Reading a minibinder's interface with a Phytophthora GCR1-like domain

The binder covers a largely helical surface of a Phytophthora protein containing a transcription activator GCR1-like domain, where aromatic side chains lie among charged ones and short loops. All structures and binding effects here come from computation, and none has been measured.

Target: MLSKRPKDLYELWGEYEFGLNGLKPAKEFTAAERGANKFAYTRRKVFWDVVSAFVRTGFTSDVAIDKIYAAYGRQLSVTRILTALRTDKHQGGHPSLRL

Starting binder, 94 residues: SALRISLKTGRRLAEAYYRAGEEVIAAALRRKGLSKKQKKQLVAAGEKMRKRIAKIYQAVSKSADGEVDLRELLRQLRRILRDARRAARRILRQ

Folding the sequences together gives this model.
Amino acid sequence: MLSKRPKDLYELWGEYEFGLNGLKPAKEFTAAERGANKFAYTRRKVFWDVVSAFVRTGFTSDVAIDKIYAAYGRQLSVTRILTALRTDKHQGGHPSLRL
Amino acid sequence: SALRISLKTGRRLAEAYYRAGEEVIAAALRRKGLSKKQKKQLVAAGEKMRKRIAKIYQAVSKSADGEVDLRELLRQLRRILRDARRAARRILRQ
Repeated sequence: MLSKRPKDLYELWGEYEFGLNGLKPAKEFTAAERGANKFAYTRRKVFWDVVSAFVRTGFTSDVAIDKIYAAYGRQLSVTRILTALRTDKHQGGHPSLRL
Repeated sequence: SALRISLKTGRRLAEAYYRAGEEVIAAALRRKGLSKKQKKQLVAAGEKMRKRIAKIYQAVSKSADGEVDLRELLRQLRRILRDARRAARRILRQ
């Protein structure tokens, strides 16, 4: 299961990597589990993919998240940042988040 | 004794210790000749380690002062990693 309302992008990353509040890590979801939460999972995956790409390059996850916040603004909700990431993905991603 | 670090640094430390513990379990799972029971036990040990670290990651994020005690954080993380290593050794000796 996915959390209902991650407080911020750091918690959203923790949900993917560790699983929070007794939930299993989203990175370990089966196809059936992804399907059961398809809408939320697909929306959050855009964010998880961006952070994972930075980490593969050698950044820490917290630095990657700070870059996302710098691109969109810390005043935006998690949901609005996820929407913005998805919109920008269709055009190659936000310029400051391209590797 | 009173060395304080930012929440950001605390989260980074928790994640680093998690990666180390994950590798301990992954390395154990790569051993040849593991029984089905040993594989299940190693997965369970990894799950236990993950849940303990997730709790610390979340607690760091909820610190009221915006800082955490470095010595206490490292003591907790080191204990978790040591426990994971000890569990893996026991399971592999079965």

The binder's first helix runs past target Asp66, Asp62, Thr60 and Glu17, while its second meets target Tyr10, Phe18 and the loop that follows. Each candidate is compared with the template, the best design so far. Swaps always concern binder residues.

What happens with leucine in place of Tyr18, glycine in place of Arg50 and methionine in place of Gln58?

Prediction: The candidate ranks worse, with no reliable binding arrangement. In the template, Tyr18 and Arg50 both lie against target Phe18, Arg50 also hydrogen-bonds to its backbone, and Gln58 bonds to target Asn21. Glycine cannot replace that reach and may loosen the helix.

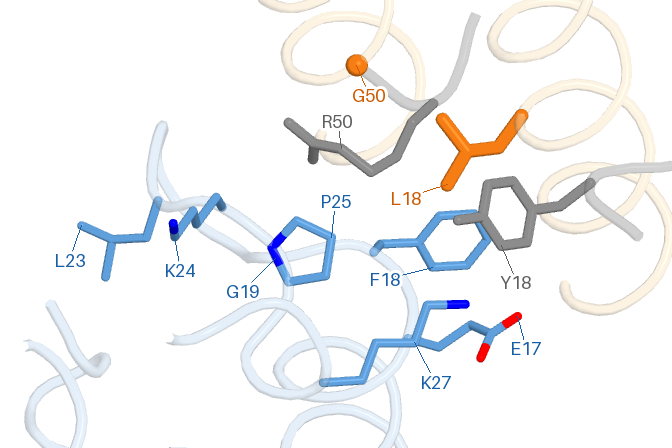
Glycine for Arg50 and leucine for Tyr18 near target Glu17, Phe18 and Pro25, with old side chains gray, new ones orange and target residues blue. Dashes in these pictures mark polar contacts in a single prediction; the description keeps to bonds found in a majority of the models.

How about glutamate in place of Arg11, isoleucine in place of Tyr18 and leucine in place of Arg50?

Prediction: This comes out behind, and its placement is uncertain. Arg11, which rests on target Tyr10, gives way to an acid near acidic target Asp62, and leucine lacks Arg50's hydrogen-bonding tip. Either could contribute.

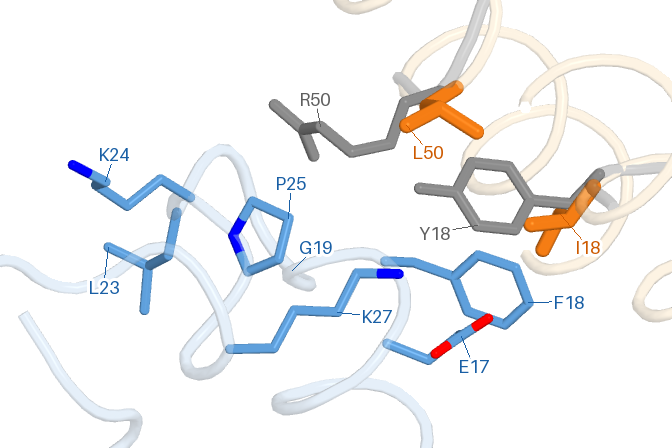
Leucine for Arg50 and isoleucine for Tyr18, overlaid on the template's pose near target Phe18 and Pro25.

What follows from asparagine in place of Ser61 and arginine in place of Lys62?

Prediction: The pair is expected to enhance affinity greatly and becomes the template. Ser61 only grazes the target, and Lys62 holds no lasting contact. Asn61 hydrogen-bonds to target Asp8 and touches Tyr10, while Arg62 lies along target Lys7 and forms a salt bridge with Glu11. Binder Arg11 also gains a bridge to target Asp62. Added reach toward these acids probably helps.

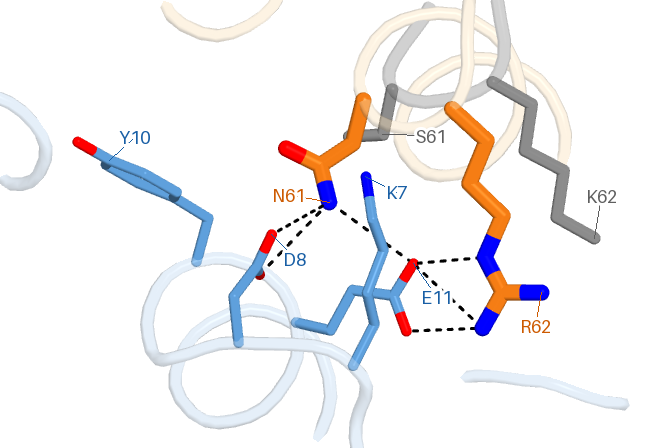
Asparagine for Ser61 and arginine for Lys62 beside target Lys7, Asp8, Tyr10 and Glu11.

How does methionine in place of Arg19 fare with threonine in place of Gln58?

Prediction: It ranks worse. Neither residue at 19 engages the target consistently. Gln58 now rests against target Glu11, whereas threonine only brushes Glu11 and Leu20, a small change that leaves the result largely unexplained.

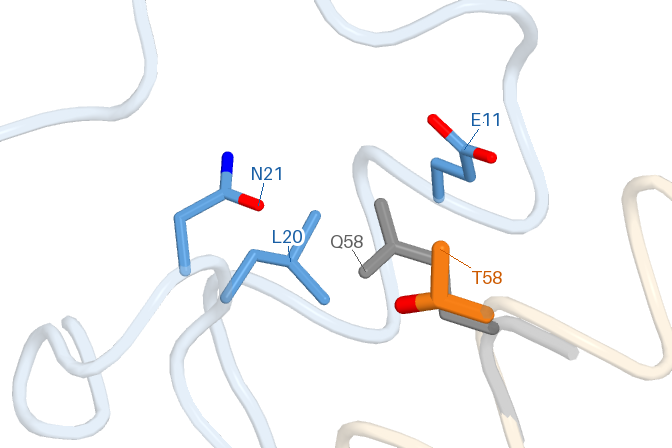
Threonine for Gln58 near target Glu11, Leu20 and Asn21.

What about methionine in place of Tyr57 and threonine in place of Gln58?

Prediction: The candidate falls far behind, without a dependable docking position. Tyr57 contacts target Tyr10 and Phe18 and hydrogen-bonds to the Tyr10 backbone. Methionine has neither ring nor hydroxyl, a plausible cost beyond the swap at 58.

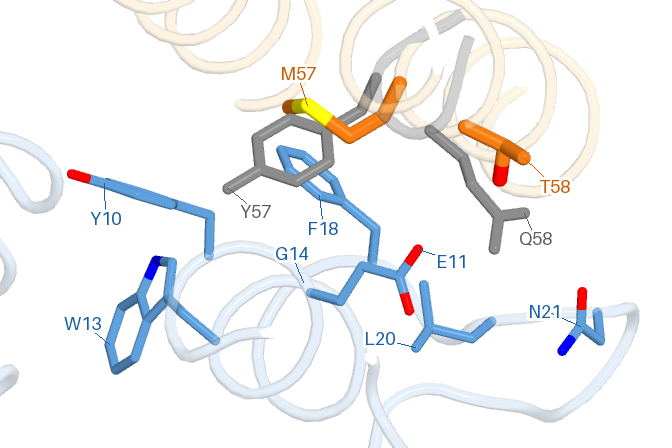
Methionine for Tyr57 and threonine for Gln58 near target Tyr10, Glu11 and Phe18.

What comes of arginine in place of Tyr18, aspartate in place of Glu22 and alanine in place of Arg62?

Prediction: It ranks far worse, and the binder sits differently. Arg18 pairs with target Glu28 instead of covering Glu17 and Phe18. Asp22 touches target Phe18 but nears the like-charged Glu28, and Ala62 loses the bridge to target Glu11. The new salt bridge apparently cannot repay these changes.

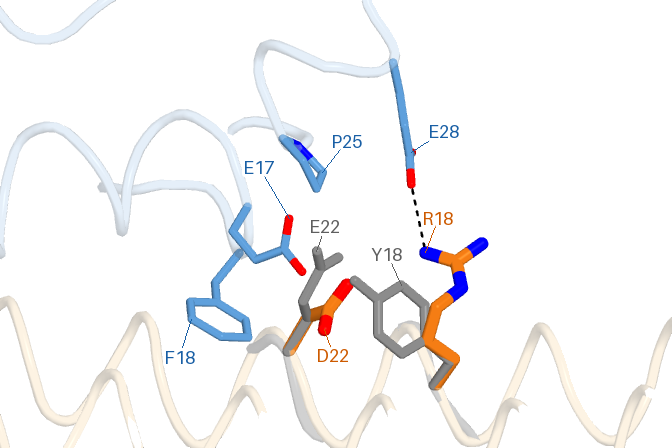
Arginine for Tyr18 and aspartate for Glu22 near target Phe18 and Glu28, with the old binder overlaid on the new pose.

Where do alanine in place of Lys8, aspartate in place of Glu15 and leucine in place of Gln58 lead?

Prediction: They are expected to reduce affinity sharply, and no trustworthy complex emerges. Alanine cannot keep Lys8's contacts with target Asp62 and Asp66, and aspartate may be too short to meet target Phe18 as Glu15 does.

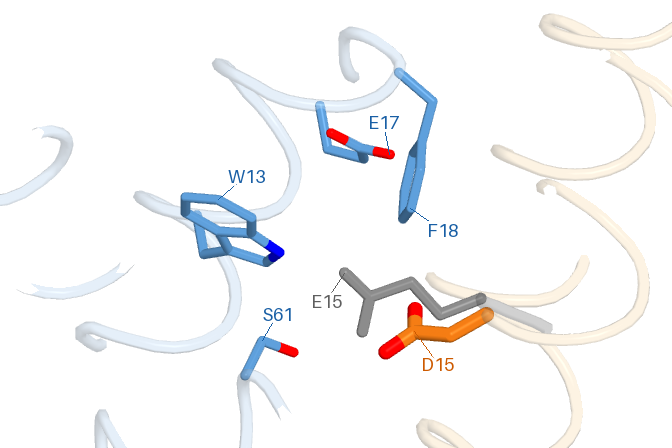
Aspartate for Glu15, overlaid on the template's pose near target Glu17, Phe18 and Ser61.

How do alanine in place of Tyr57 and arginine in place of Gln58 compare?

Prediction: They come out far behind. The binder shifts, and neither new residue keeps a stable contact. Losing the ring that spans target Tyr10 and Phe18 is a likely contributor.

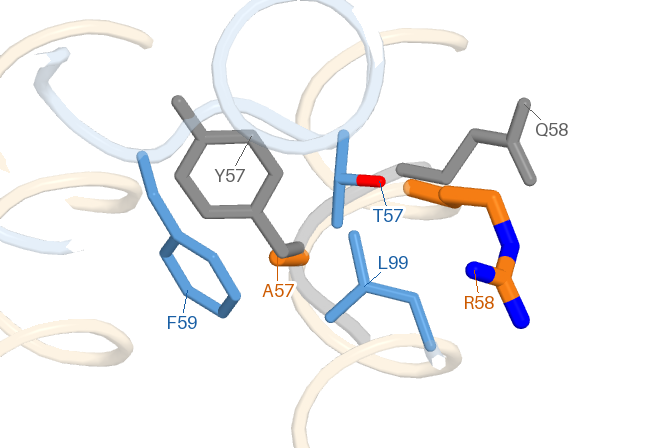
Alanine for Tyr57 and arginine for Gln58 near target Thr57, Phe59 and Leu99, with the old binder overlaid on the new pose.

What is the effect of histidine in place of Arg19 and methionine in place of Arg50?

Prediction: The ranking is far worse. His19 just grazes target Glu17. Met50 gives up Arg50's hydrogen bonds to the backbone of target Phe18 and Leu23, along with its contact with Pro25. This suggests that length without hydrogen-bond donors is insufficient here.

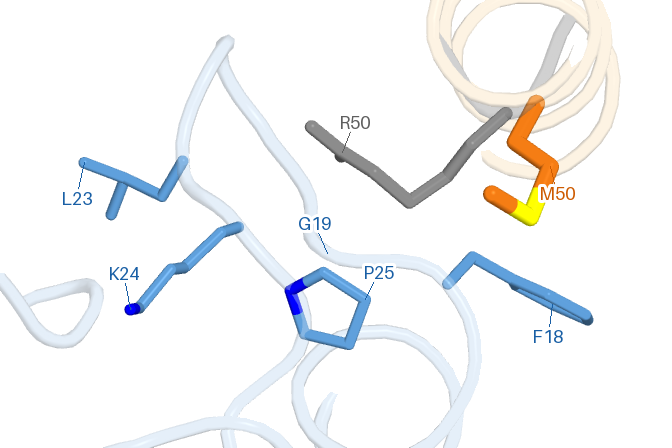
Methionine for Arg50 near target Phe18, Leu23 and Pro25.

What about serine in place of Glu15, arginine in place of Glu22 and glutamine in place of Lys51?

Prediction: This ranks worse. Ser15 loses the hydrogen bond to target Ser61 and scarcely reaches Phe18, Arg22 brings positive charge near target Lys27, and Gln51 loses a faint touch on target Gly22. Thinner packing and repulsion may both matter.

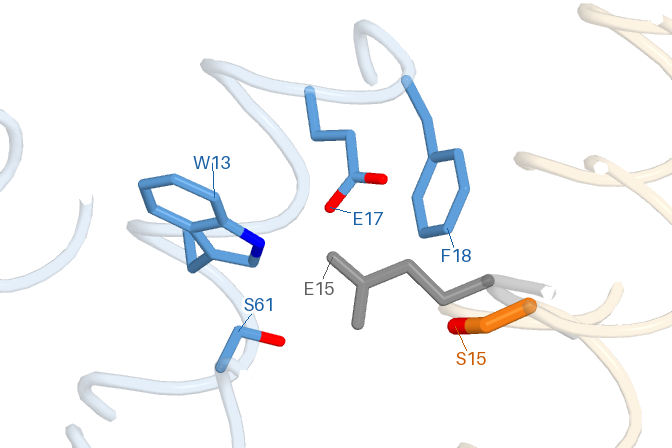
Serine for Glu15 near target Trp13, Phe18 and Ser61.

What happens with glutamate in place of Lys8, histidine in place of Tyr57 and methionine in place of Arg62?

Prediction: The candidate lands far behind, its position unresolved. The swaps remove the positive partners of target Asp66 and Glu11 and shorten the side chain that reaches the target Tyr10 backbone. Their separate costs are unknown.

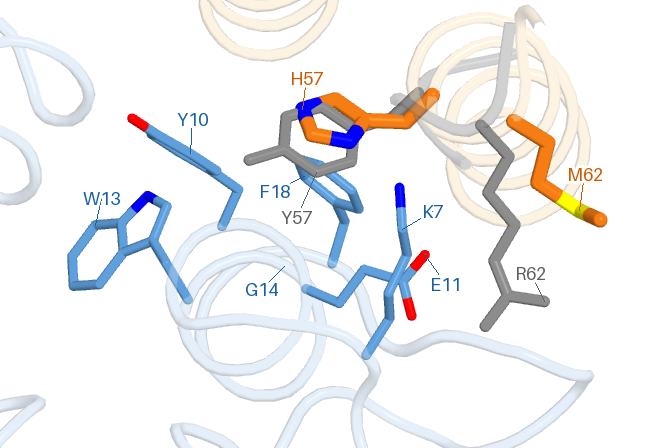
Histidine for Tyr57 and methionine for Arg62, overlaid on the template's pose near target Tyr10, Glu11 and Phe18.

How do histidine in place of Lys8, phenylalanine in place of Arg12 and isoleucine in place of Glu15 fare?

Prediction: They rank better, and all enter the template. His8 trades the bridge to target Asp66 for a hydrogen bond to Asp62 and contact with Tyr10. Phe12 settles on target Thr60, which Arg12 only skims. Ile15 gives up the bond to target Ser61 but keeps contact with Phe18 and removes a charge near Glu17. Closer nonpolar packing may outweigh the lost polar links.

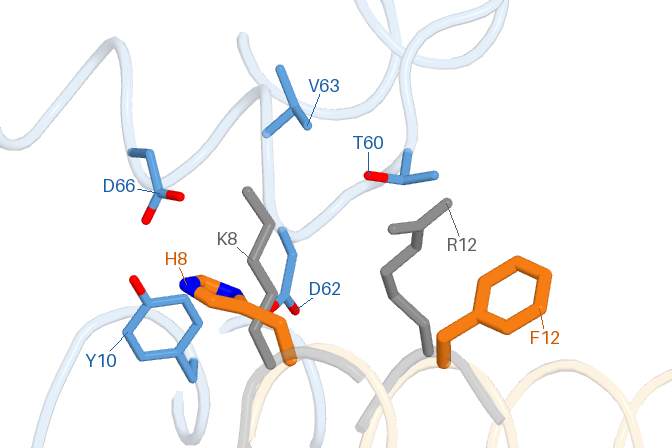
Histidine for Lys8 and phenylalanine for Arg12 near target Tyr10, Thr60, Asp62 and Asp66.

What follows from glycine in place of Arg50 and glutamine in place of Asn61?

Prediction: A large reduction in affinity is expected, with no convincing placement. Glycine removes Arg50's backbone bonds, and the longer glutamine may fit target Asp8 less well than Asn61.

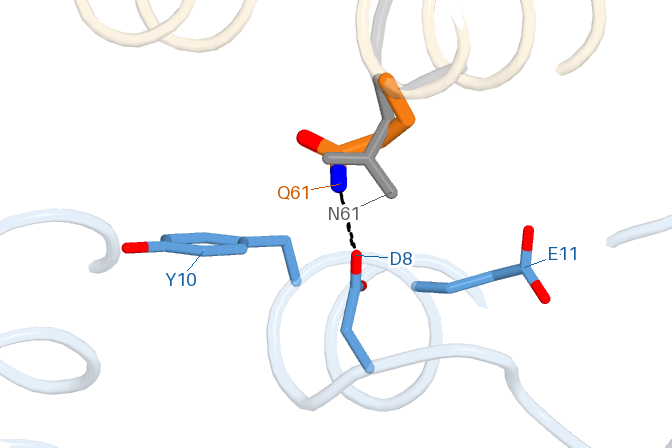
Glutamine for Asn61 near target Asp8, Tyr10 and Glu11.

What about lysine in place of Arg11, tryptophan in place of Tyr18 and tyrosine in place of Arg19?

Prediction: This ranks far worse, and the docking is doubtful. In this template, Arg11 bridges to target Asp62 and Arg19 to target Glu17. Lysine keeps the charge but not the shape, tyrosine drops the charge, and tryptophan may crowd target Phe18.

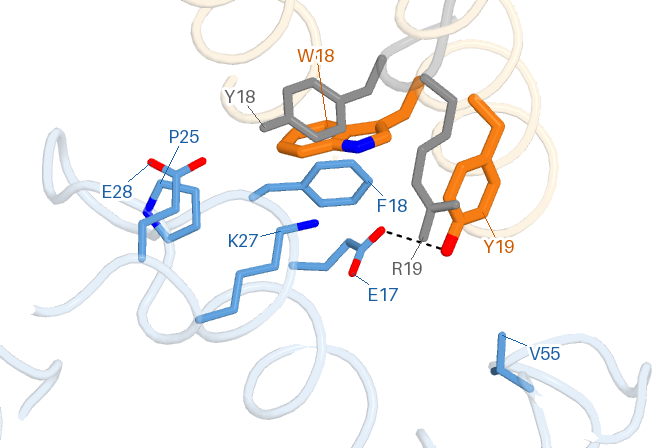
Tryptophan for Tyr18 and tyrosine for Arg19 near target Glu17, Phe18 and Lys27.

How does valine in place of Gln58 do with valine in place of Leu73?

Prediction: The pair comes out ahead and joins the template. Val58, like Gln58 here, only brushes target Glu11 and Leu20, and position 73, in the third helix, has no persistent target contact. Elsewhere, Asn61 gains a hydrogen bond to target Glu11 and Ile15 meets target Glu17, while His8 loses its bond to target Asp62. The swapped residues' own contacts do not explain the gain.

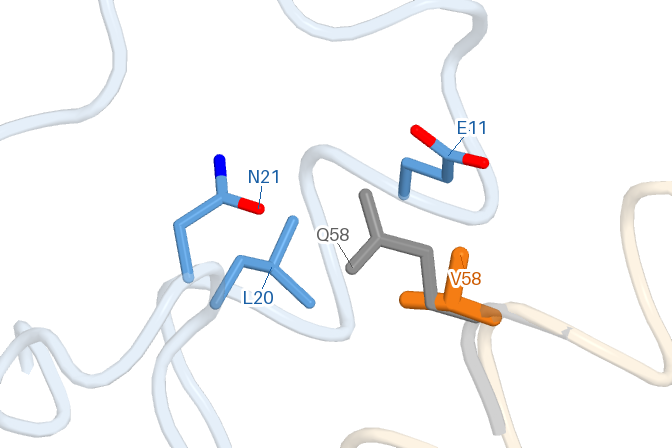
Valine for Gln58 near target Glu11, Leu20 and Asn21.

What comes of lysine in place of His8, serine in place of Asn61 and leucine in place of Val73?

Prediction: Restoring these starting residues ranks far worse. Lys8 recovers the bridge to target Asp66, but Ser61 loses the hydrogen bonds to target Asp8 and Glu11, plausibly the heavier cost. Leu73 stays out of contact.

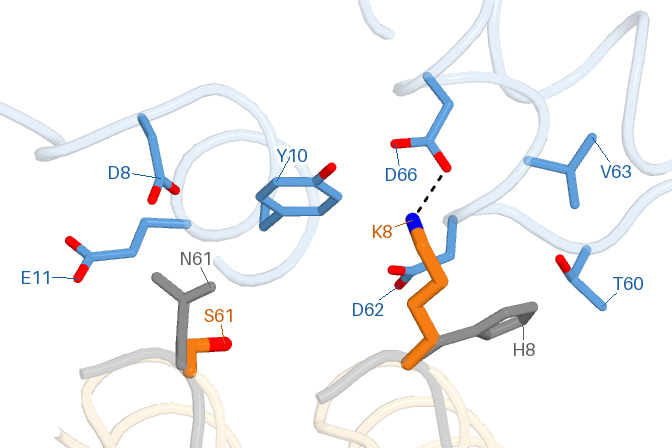
Lysine for His8 and serine for Asn61 near target Asp8, Glu11, Asp62 and Asp66.

Where do asparagine in place of Arg11 and leucine in place of Phe12 lead?

Prediction: They finish far behind, with the binder's position in doubt. Short, neutral asparagine cannot reproduce Arg11's bridge to target Asp62 and may miss Tyr10, while leucine may cover target Thr60 less fully than a ring.

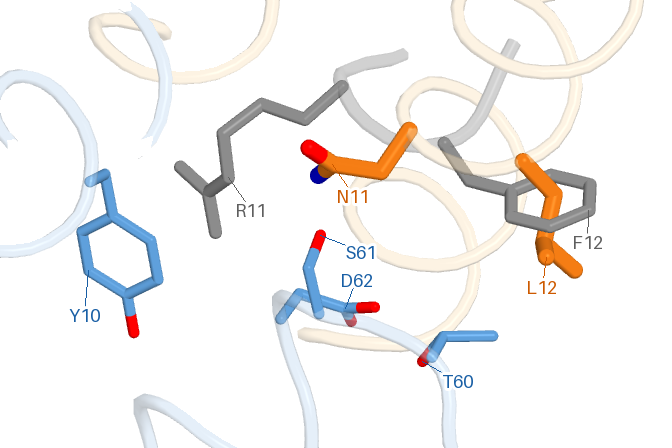
Asparagine for Arg11 and leucine for Phe12 near target Tyr10, Thr60 and Asp62.

The best design carries the swaps to His8, Phe12, Ile15, Val58, Asn61, Arg62 and Val73. It ranks far better than the start, and its interface is modelled with confidence.

Final binder: SALRISLHTGRFLAIAYYRAGEEVIAAALRRKGLSKKQKKQLVAAGEKMRKRIAKIYVAVNRSADGEVDLREVLRQLRRILRDARRAARRILRQ

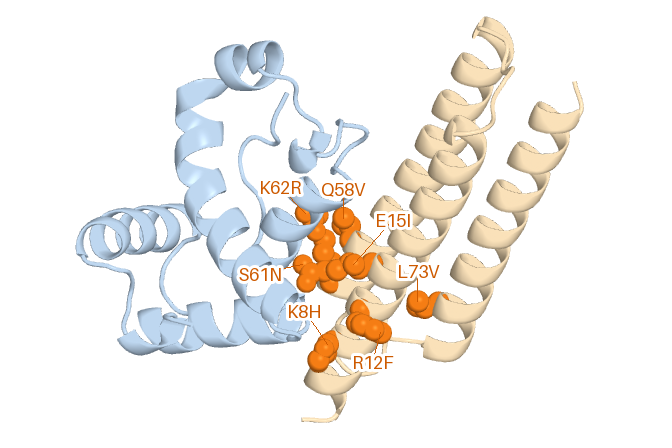
The whole final complex, target pale blue and binder pale orange, with side chains that differ from the start as orange spheres.

Because swaps come in groups, each position's role remains an inference. The predictions favor surrounding target Phe18 with binder Tyr18, Arg50 and Tyr57, the last two also donating hydrogen bonds to the target's backbone. They favor donors with enough reach for the target's acids: Asn61 for Asp8 and Glu11, Arg62 for Glu11, and Arg11 for Asp62. On the first helix, they prefer histidine at 8, an aromatic ring at 12 over target Thr60 and a nonpolar side chain at 15. They argue against replacing Tyr18, Arg50 or Tyr57, shrinking the residues at 61 and 62, or placing like charges beside target Lys27, Glu28 and Asp62.